# Shaping a minibinder for a SymE family toxin

The target is a SymE family type I addiction module toxin from Bacillota, possibly a single domain of it.

Target sequence: MFTRKEHRFFNDPYFKIVREEQQYIEVQSVNTGHCWNVFKNQFEPTCKVKLYHKHKSTDQYYHEHRQCRTVAEAIKEIKEHDEYVLQEAERKKNREANASEQETRHLKVYETSGYKYKPTPMIMLKGEWLRSWGFDAGAEVDVVCEGDGRLVIKAVNE

Starting minibinder, 66 residues: SEEEKRKIIAEFFKSMFDIFDKEGDKELVLKEIRQMLKLFEHNSEEFITALKDLLDFFKMVEPAKN

The two are predicted to dock like this:
Amino acid sequence: MFTRKEHRFFNDPYFKIVREEQQYIEVQSVNTGHCWNVFKNQFEPTCKVKLYHKHKSTDQYYHEHRQCRTVAEAIKEIKEHDEYVLQEAERKKNREANASEQETRHLKVYETSGYKYKPTPMIMLKGEWLRSWGFDAGAEVDVVCEGDGRLVIKAVNE
Amino acid sequence: SEEEKRKIIAEFFKSMFDIFDKEGDKELVLKEIRQMLKLFEHNSEEFITALKDLLDFFKMVEPAKN
Repeated sequence: MFTRKEHRFFNDPYFKIVREEQQYIEVQSVNTGHCWNVFKNQFEPTCKVKLYHKHKSTDQYYHEHRQCRTVAEAIKEIKEHDEYVLQEAERKKNREANASEQETRHLKVYETSGYKYKPTPMIMLKGEWLRSWGFDAGAEVDVVCEGDGRLVIKAVNE
Repeated sequence: SEEEKRKIIAEFFKSMFDIFDKEGDKELVLKEIRQMLKLFEHNSEEFITALKDLLDFFKMVEPAKN
């Protein structure tokens, strides 16, 4: 059975109580939506508290996260994991934003004068970003002229 | 005695977690808990509730694969 002090940890706005029983309590972290199951053996008070985890309320099963000495330690563990989850979500968002910015390149059309005294338009595509998009040195390409100032460049693989 | 019954139940809980953690046999654990519930069906509500809580808990969890 959880003590009155232990119940206060779960009655914090940080959590939504899903189910509360004598030897276990299910909570959802409001900030991440992750779900936790905290089991405490009431017949052996020196036993470690068992902390189980699932990523979302719709997942069918919990999996072991760790064993803790106290409920307070389990709460600390939950909050540290939630912080990690939020930090990783922010890092992923930043990586995706950076990748999106590199999808557009601003180039100018230049004129060359090397062929029969007539200036000819040229577009230069140069840089390591070509390899990131699958255009390695020596690759053959098709340039498809679609009109309306649109060119599509495709790597040709046979 | 009641104290000995409490000790038996505590050791049973440890055994169920040991089986689950070491062998991953969820169905065996559920079977053992149901058998213990039958053995304790005429005991105090404390023991019956505790065994039901354990059963419900193990229904909600999946063992580590490795």

The site is a set of target strands and the loops beside them, rich in aromatic side chains. Binder helices 1 and 3 surround target Phe43 and cover target Phe39. Helix 3 also runs past target Gln22, Gln23 and Tyr24, then leads into a loop that pairs with the backbone of target Tyr62.

All structures and binding outcomes here are computed predictions, and none has been measured. Each mutant is built on, and compared with, the best design so far, called the working design. Target residues are always labelled as such; all others belong to the binder.

## Helices 1 and 3 against the strands

Binding is evaluated for E46Y with D53S, a pair predicted neither to help nor to hurt. Tyr46 keeps the contact with target Phe43 and adds a hydrogen bond to target Gln42. Ser53 removes a negative charge near target Glu21, but gives up the aspartate's hold on target Tyr24 and the backbone of target Gln22. Gains and losses may cancel, and neither substitution is kept.

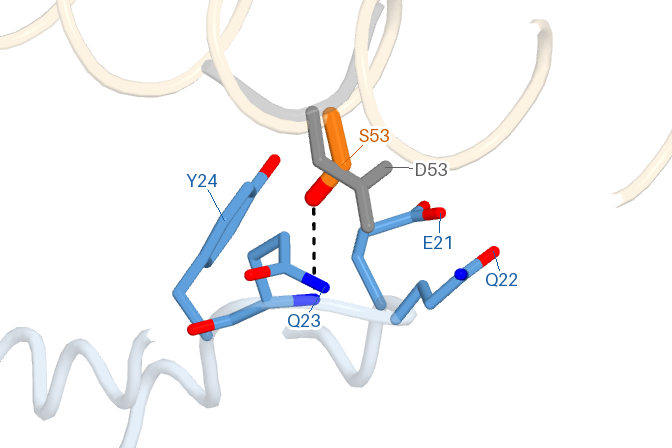
D53S beside target Glu21, Gln22, Gln23 and Tyr24, with the old side chain in gray, the new one in orange and target residues in blue. Here and below, any dashes link polar atoms that lie close in one sampled model; the text follows the consensus of the predictions, so the two can differ.

For F17V with F20L, the predicted call is far worse. In the working design, Phe17 rests against target Phe39 and Lys50, while Phe20 grazes target Tyr52. The mutant cannot be placed reliably on the target, so its contacts are unknown. Removing both rings plausibly leaves this face underfilled.

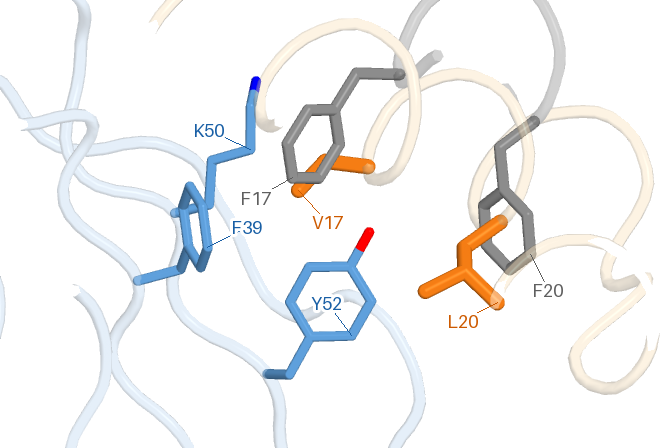
F17V and F20L laid onto the earlier design's pose, near target Phe39, Lys50 and Tyr52.

The F17S, F57H mutant is expected to bind far more weakly than the working design. Ser17 loses target Phe39 and scarcely reaches target Lys50. His57 still meets target Phe39 and hydrogen-bonds to target Tyr52, but loses target Asn37. Both changes put polar groups on an aromatic patch, which probably costs more than the new bond returns.

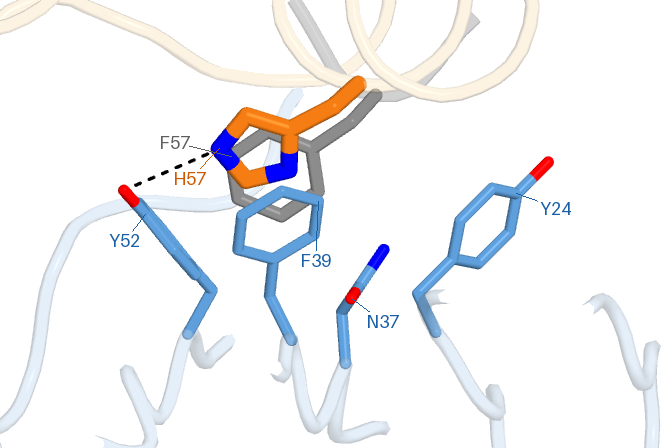
F57H among target Tyr24, Asn37, Phe39 and Tyr52.

Tested together, E46S and M60I hurt predicted binding. Ser46 lacks the glutamate's contact with target Phe43. Ile60 preserves the backbone pairing with target Tyr62 but loses target Tyr24 and Glu26, perhaps because a branched side chain cannot extend as methionine does. The starting sequence remains the working design.

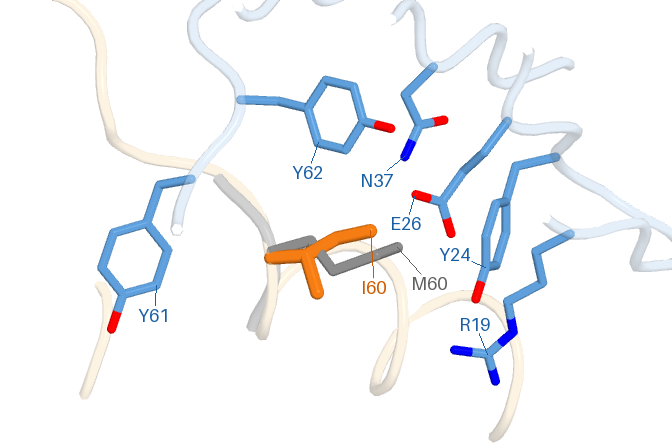
M60I with target Tyr24, Glu26, Tyr62 and their neighbours.

## Around target Phe39, Phe43 and Gln22

For A10G with K14R, the prediction comes out better. Gly10 trades the alanine's contact with target Phe43 for a backbone hydrogen bond to target Asn41. Arg14 forms a salt bridge with target Glu44, which the lysine only brushes; the longer reach of arginine may make the difference. Either substitution could be responsible, and both enter the working design.

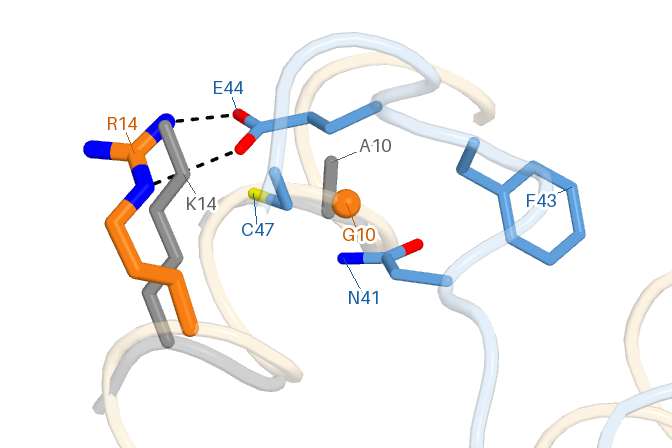
A10G and K14R near target Asn41, Phe43, Glu44 and Cys47.

The K26R, T49N mutant is predicted to bind more strongly than the working design. The direct contacts do little to explain this: Arg26, like the lysine, only grazes target Tyr61, and Asn49 touches target Gln22 less than the threonine does. A new hydrogen bond from the Glu46 backbone to target Gln22 suggests that helix 3 settles a little differently. Both substitutions are carried forward.

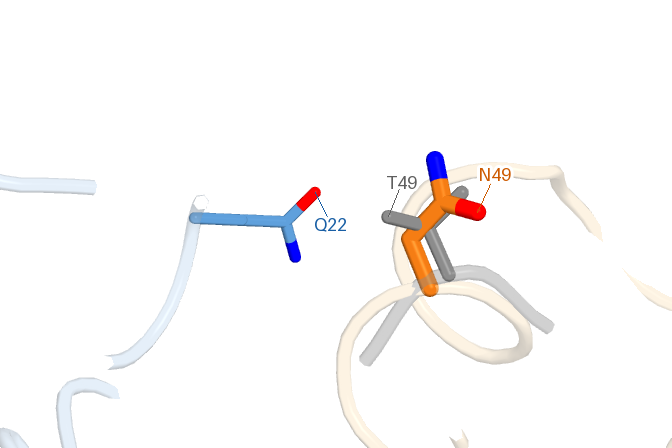
T49N next to target Gln22.

Binding is evaluated for F13Y with F20K, which together are predicted to hurt it badly. Tyr13 gains a hydrogen bond to target Gln23, yet Glu46 lets go of target Gln22 and Phe43, and Ala50 comes away from target Gln23. Lys20 finds no lasting partner on the target. The added hydroxyl may crowd helix 3, or the lysine may disturb the binder's own packing.

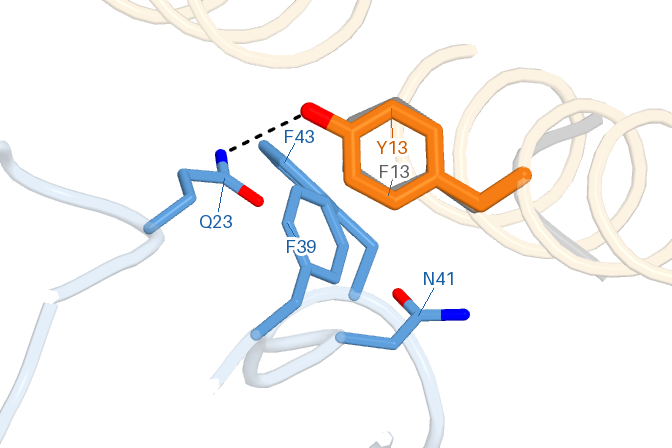
F13Y among target Gln23, Phe39, Asn41 and Phe43.

For F17L with E46M, the computed verdict is worse. Leu17 retains target Lys50 but loses target Phe39 and Tyr52. Met46 keeps the backbone bond to target Gln22 but leaves target Phe43. Both new residues are hydrophobic, which suggests that these positions also depend on shape.

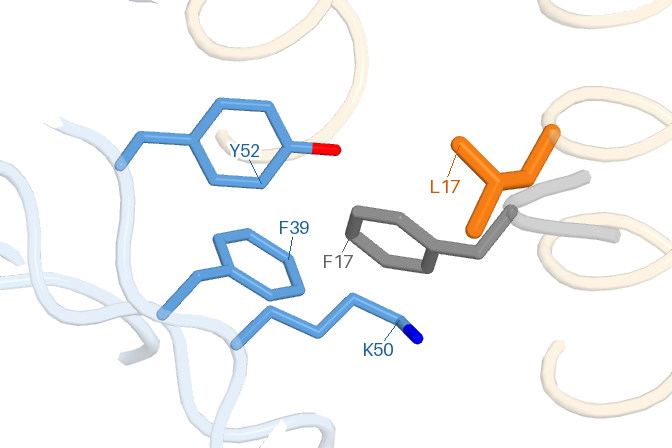
F17L facing target Phe39, Lys50 and Tyr52.

Far weaker binding is expected from the F17V, A50Q mutant. Val17 holds none of the ring's contacts. Gln50 makes a backbone hydrogen bond to target Gln23 but loses the alanine's close fit against target Gln23 and Phe43, and the Arg14 salt bridge disappears. Too little bulk at one position and too much at the other may unseat the helices.

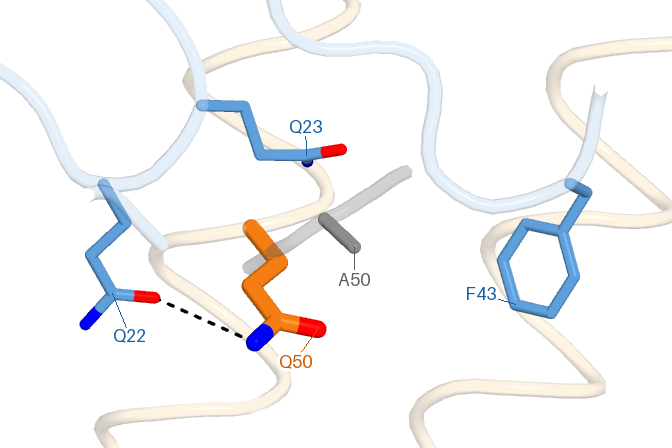
A50Q beside target Gln22, Gln23 and Phe43.

## The two ends of helix 3

Evaluated as a pair, E46Y and V61I help predicted binding. Tyr46 lies against target Gln22 and Phe43 and hydrogen-bonds to target Gln42, whose backbone now also bonds to Arg6. A ring with a polar tip seems suited to this mix of aromatic and amide groups. Ile61 contacts target Tyr52 as the valine does. E46Y gives no net gain alongside D53S in the earlier background, so the credit remains shared. Both substitutions join the working design.

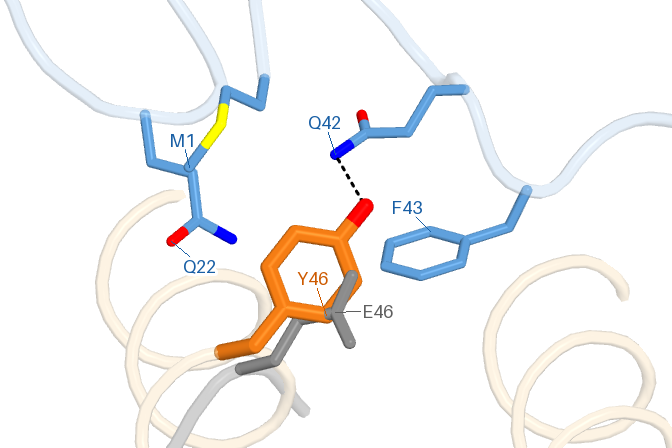
E46Y with target Met1, Gln22, Gln42 and Phe43.

For M60Q with E62K, the predicted call is much worse. The backbone bonds to target Tyr62 survive. Gln60, however, exchanges packing against target Tyr24 and Glu26 for hydrogen bonds to target Tyr24 and Asn37, and Lys62 loses target Tyr61 and His63. Backbone pairing apparently needs support from the side chains around it.

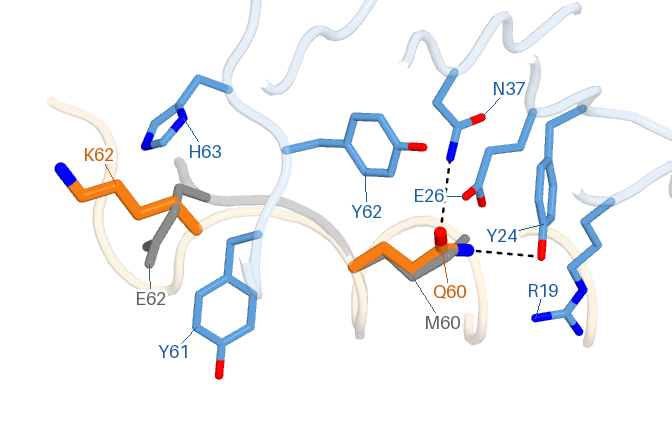
M60Q and E62K near target Tyr24, Glu26, Asn37, Tyr61, Tyr62 and His63.

The R14K, Y46K mutant is expected to bind less well than the working design. Lys14 gives up the salt bridge to target Glu44. Lys46 merely skims target Gln22, without the tyrosine's hydrogen bonds or its contact with target Phe43. Either loss could account for the decline.

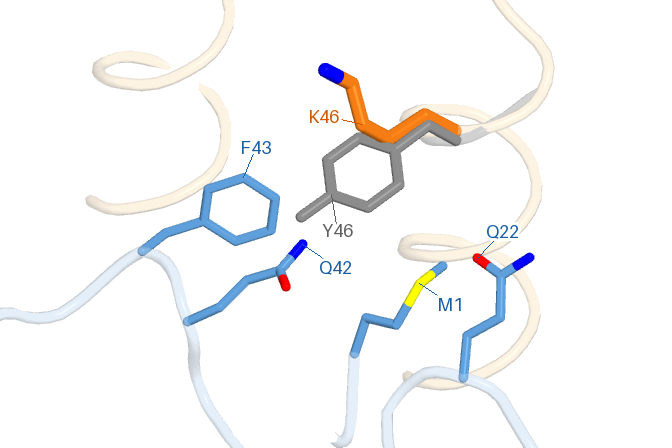
Y46K beside target Met1, Gln22, Gln42 and Phe43.

Binding is computed for F17V with E62V, and it falls sharply. Val62 reproduces the glutamate's contacts with target Tyr61, Tyr62 and His63. Val17 loses target Phe39 and Lys50, and Leu54 also parts from target Phe39. Position 17 is the likelier cause, since F17V fares very poorly with each of its partner substitutions.

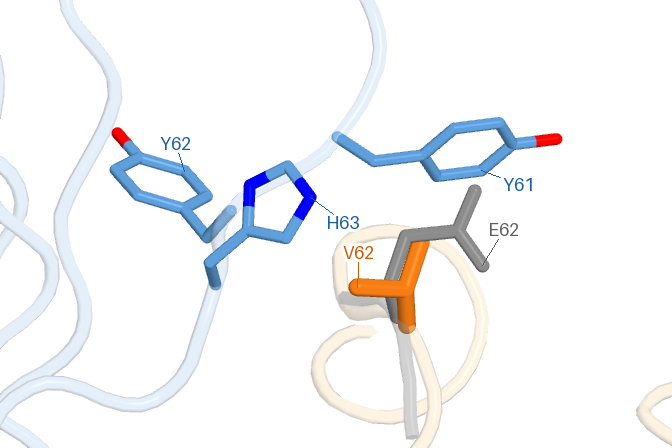
E62V along target Tyr61, Tyr62 and His63.

For R34E with Y46K, the prediction is worse. Position 34, on helix 2, has no stable contact with the target as either residue. Lys46 only brushes target Gln22 and Gln42 and again loses target Phe43. The shared decline of both Y46K mutants points to the tyrosine, although the charge reversal could matter within the binder.

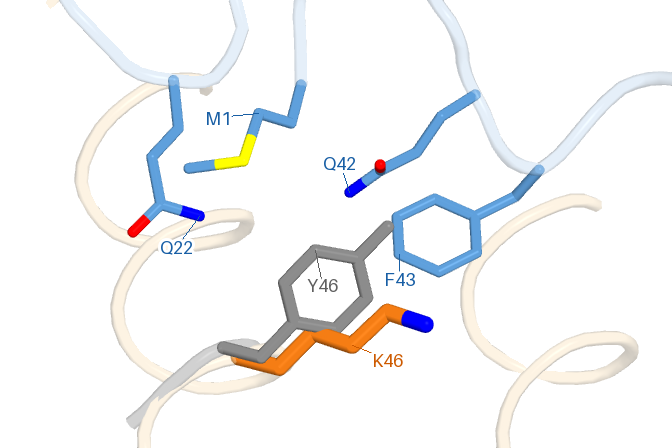
Y46K with target Met1, Gln22, Gln42 and Phe43 around it.

## Target Tyr24 and the neighbouring surface

The R26D, D56M mutant is predicted to bind far more weakly. In the current working design, Arg26 of helix 2 leans on target Tyr61, and the short, acidic Asp26 loses that contact. Met56 meets target Tyr24 as the aspartate does. The visible loss is thus at position 26, where a long cationic side chain may suit the target's ring.

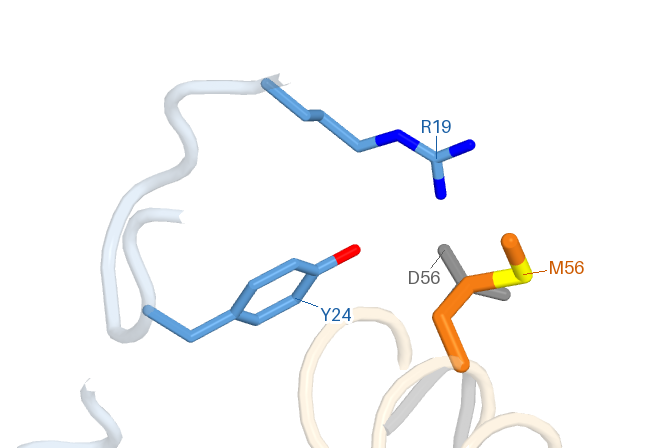
D56M near target Arg19 and Tyr24.

Tested together, F13T and F17D hurt modelled binding. Thr13 keeps target Phe39 and Asn41 but loses target Phe43. Asp17 loses target Phe39 while forming a salt bridge with target Lys50. That bridge may explain why the decline is milder than in the Val17 and Ser17 mutants, though it does not appear to replace the rings.

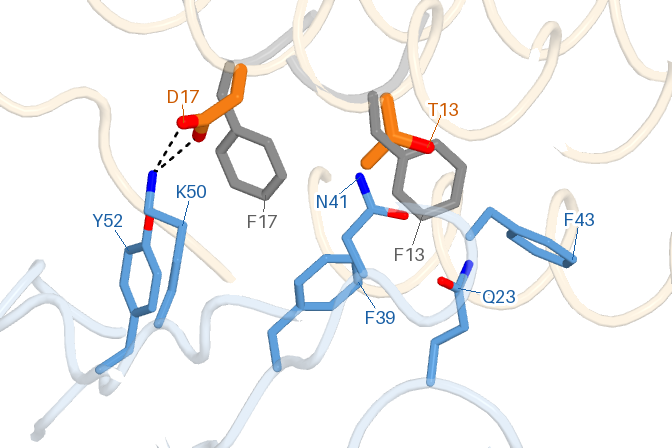
F13T and F17D over target Gln23, Phe39, Asn41, Phe43, Lys50 and Tyr52.

For R26K with D53I, the computed call is far worse. Lys26 has only a glancing contact with target Tyr61. Ile53 lies along target Glu21 through Tyr24, but its side chain cannot make the aspartate's hydrogen bonds to the backbone of target Gln22 and Gln23. Nearby contacts from Tyr46, Ala50 and Asp56 also go. Those hydrogen bonds may be worth more than relief from the like charge of target Glu21.

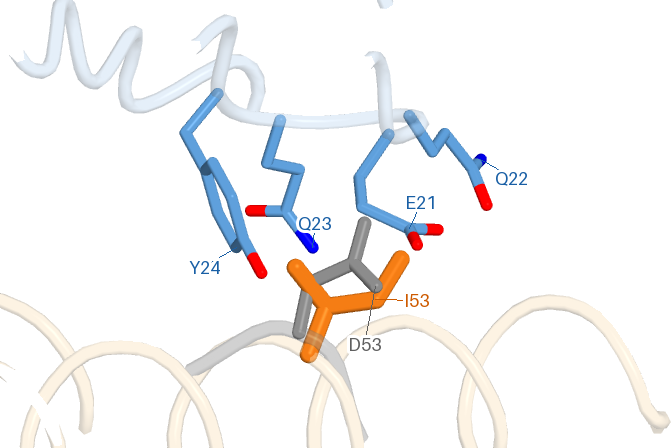
D53I against target Glu21, Gln22, Gln23 and Tyr24.

Weaker binding is expected from the N49Q, F57Y mutant. Locally, both residues gain: Gln49 sits more fully against target Gln22, and Tyr57 keeps the ring's contacts while hydrogen-bonding to the backbone of target Asn37. However, Asp56 loses target Tyr24, and Met60 loses its packing with target Glu26 and Tyr62. Making room for the hydroxyl may displace the end of helix 3.

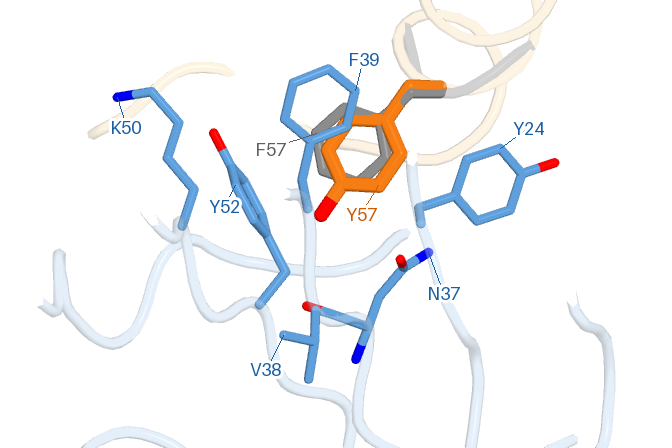
F57Y among target Tyr24, Asn37, Val38, Phe39, Lys50 and Tyr52.

Binding is evaluated for R26D with D56G, and the predicted loss is large. Asp26 again leaves target Tyr61, and Gly56 hardly meets target Tyr24. Glycine may also loosen the helix. Both R26D mutants do very poorly, but both also replace Asp56, so the two positions cannot be separated.

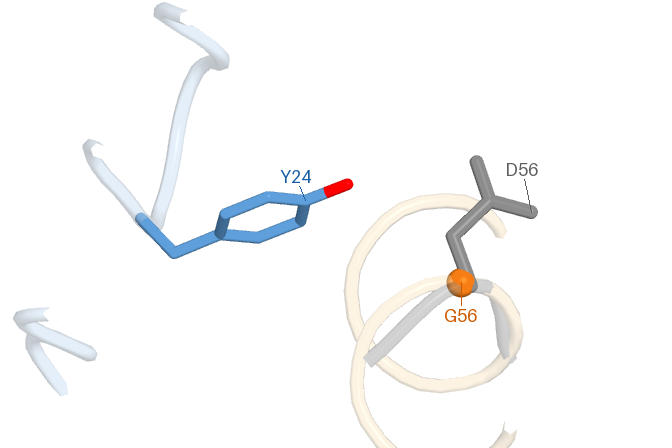
D56G next to target Tyr24.

## The interface as a whole

The best design carries A10G, K14R, K26R, E46Y, T49N and V61I. It is predicted to bind far better than the starting design, and its interface is modelled with confidence.

Final sequence: SEEEKRKIIGEFFRSMFDIFDKEGDRELVLKEIRQMLKLFEHNSEYFINALKDLLDFFKMIEPAKN

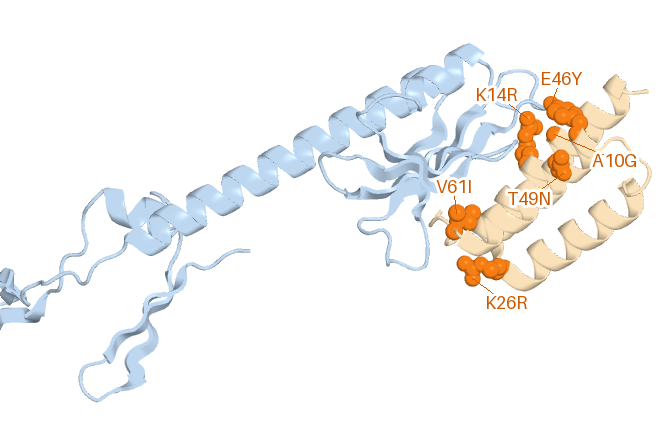
The final complex, with the target in pale blue, the binder in pale orange and side chains that differ from the start as orange spheres.

Because substitutions come in pairs, each positional preference is an inference. At the centre, the predictions favor phenylalanine at binder positions 13, 17 and 57, joining Leu54 over target Phe39. Around target Phe43, they favor a small Ala50 and a tyrosine at 46 that can both pack and hydrogen-bond, alongside the unvaried Arg6, Ile9 and Phe47.

At the edges, they favor arginine at 14 for target Glu44 and at 26 for target Tyr61, and a hydrogen-bond acceptor such as Asp53 for the backbone of target Gln22 and Gln23. Asp56 and a long, flexible Met60 cover target Tyr24, a hydrophobic residue at 61 meets target Tyr52, and positions 60 and 62 pair with the backbone of target Tyr62.

The predictions disfavor shrinking the central rings or adding hydroxyls to them, as well as lysine at 46, bulk at 50, a nonpolar residue at 53, and replacing Arg26 and Asp56 together. On this surface, a new hydrogen bond seldom appears to repay the loss of close packing around it.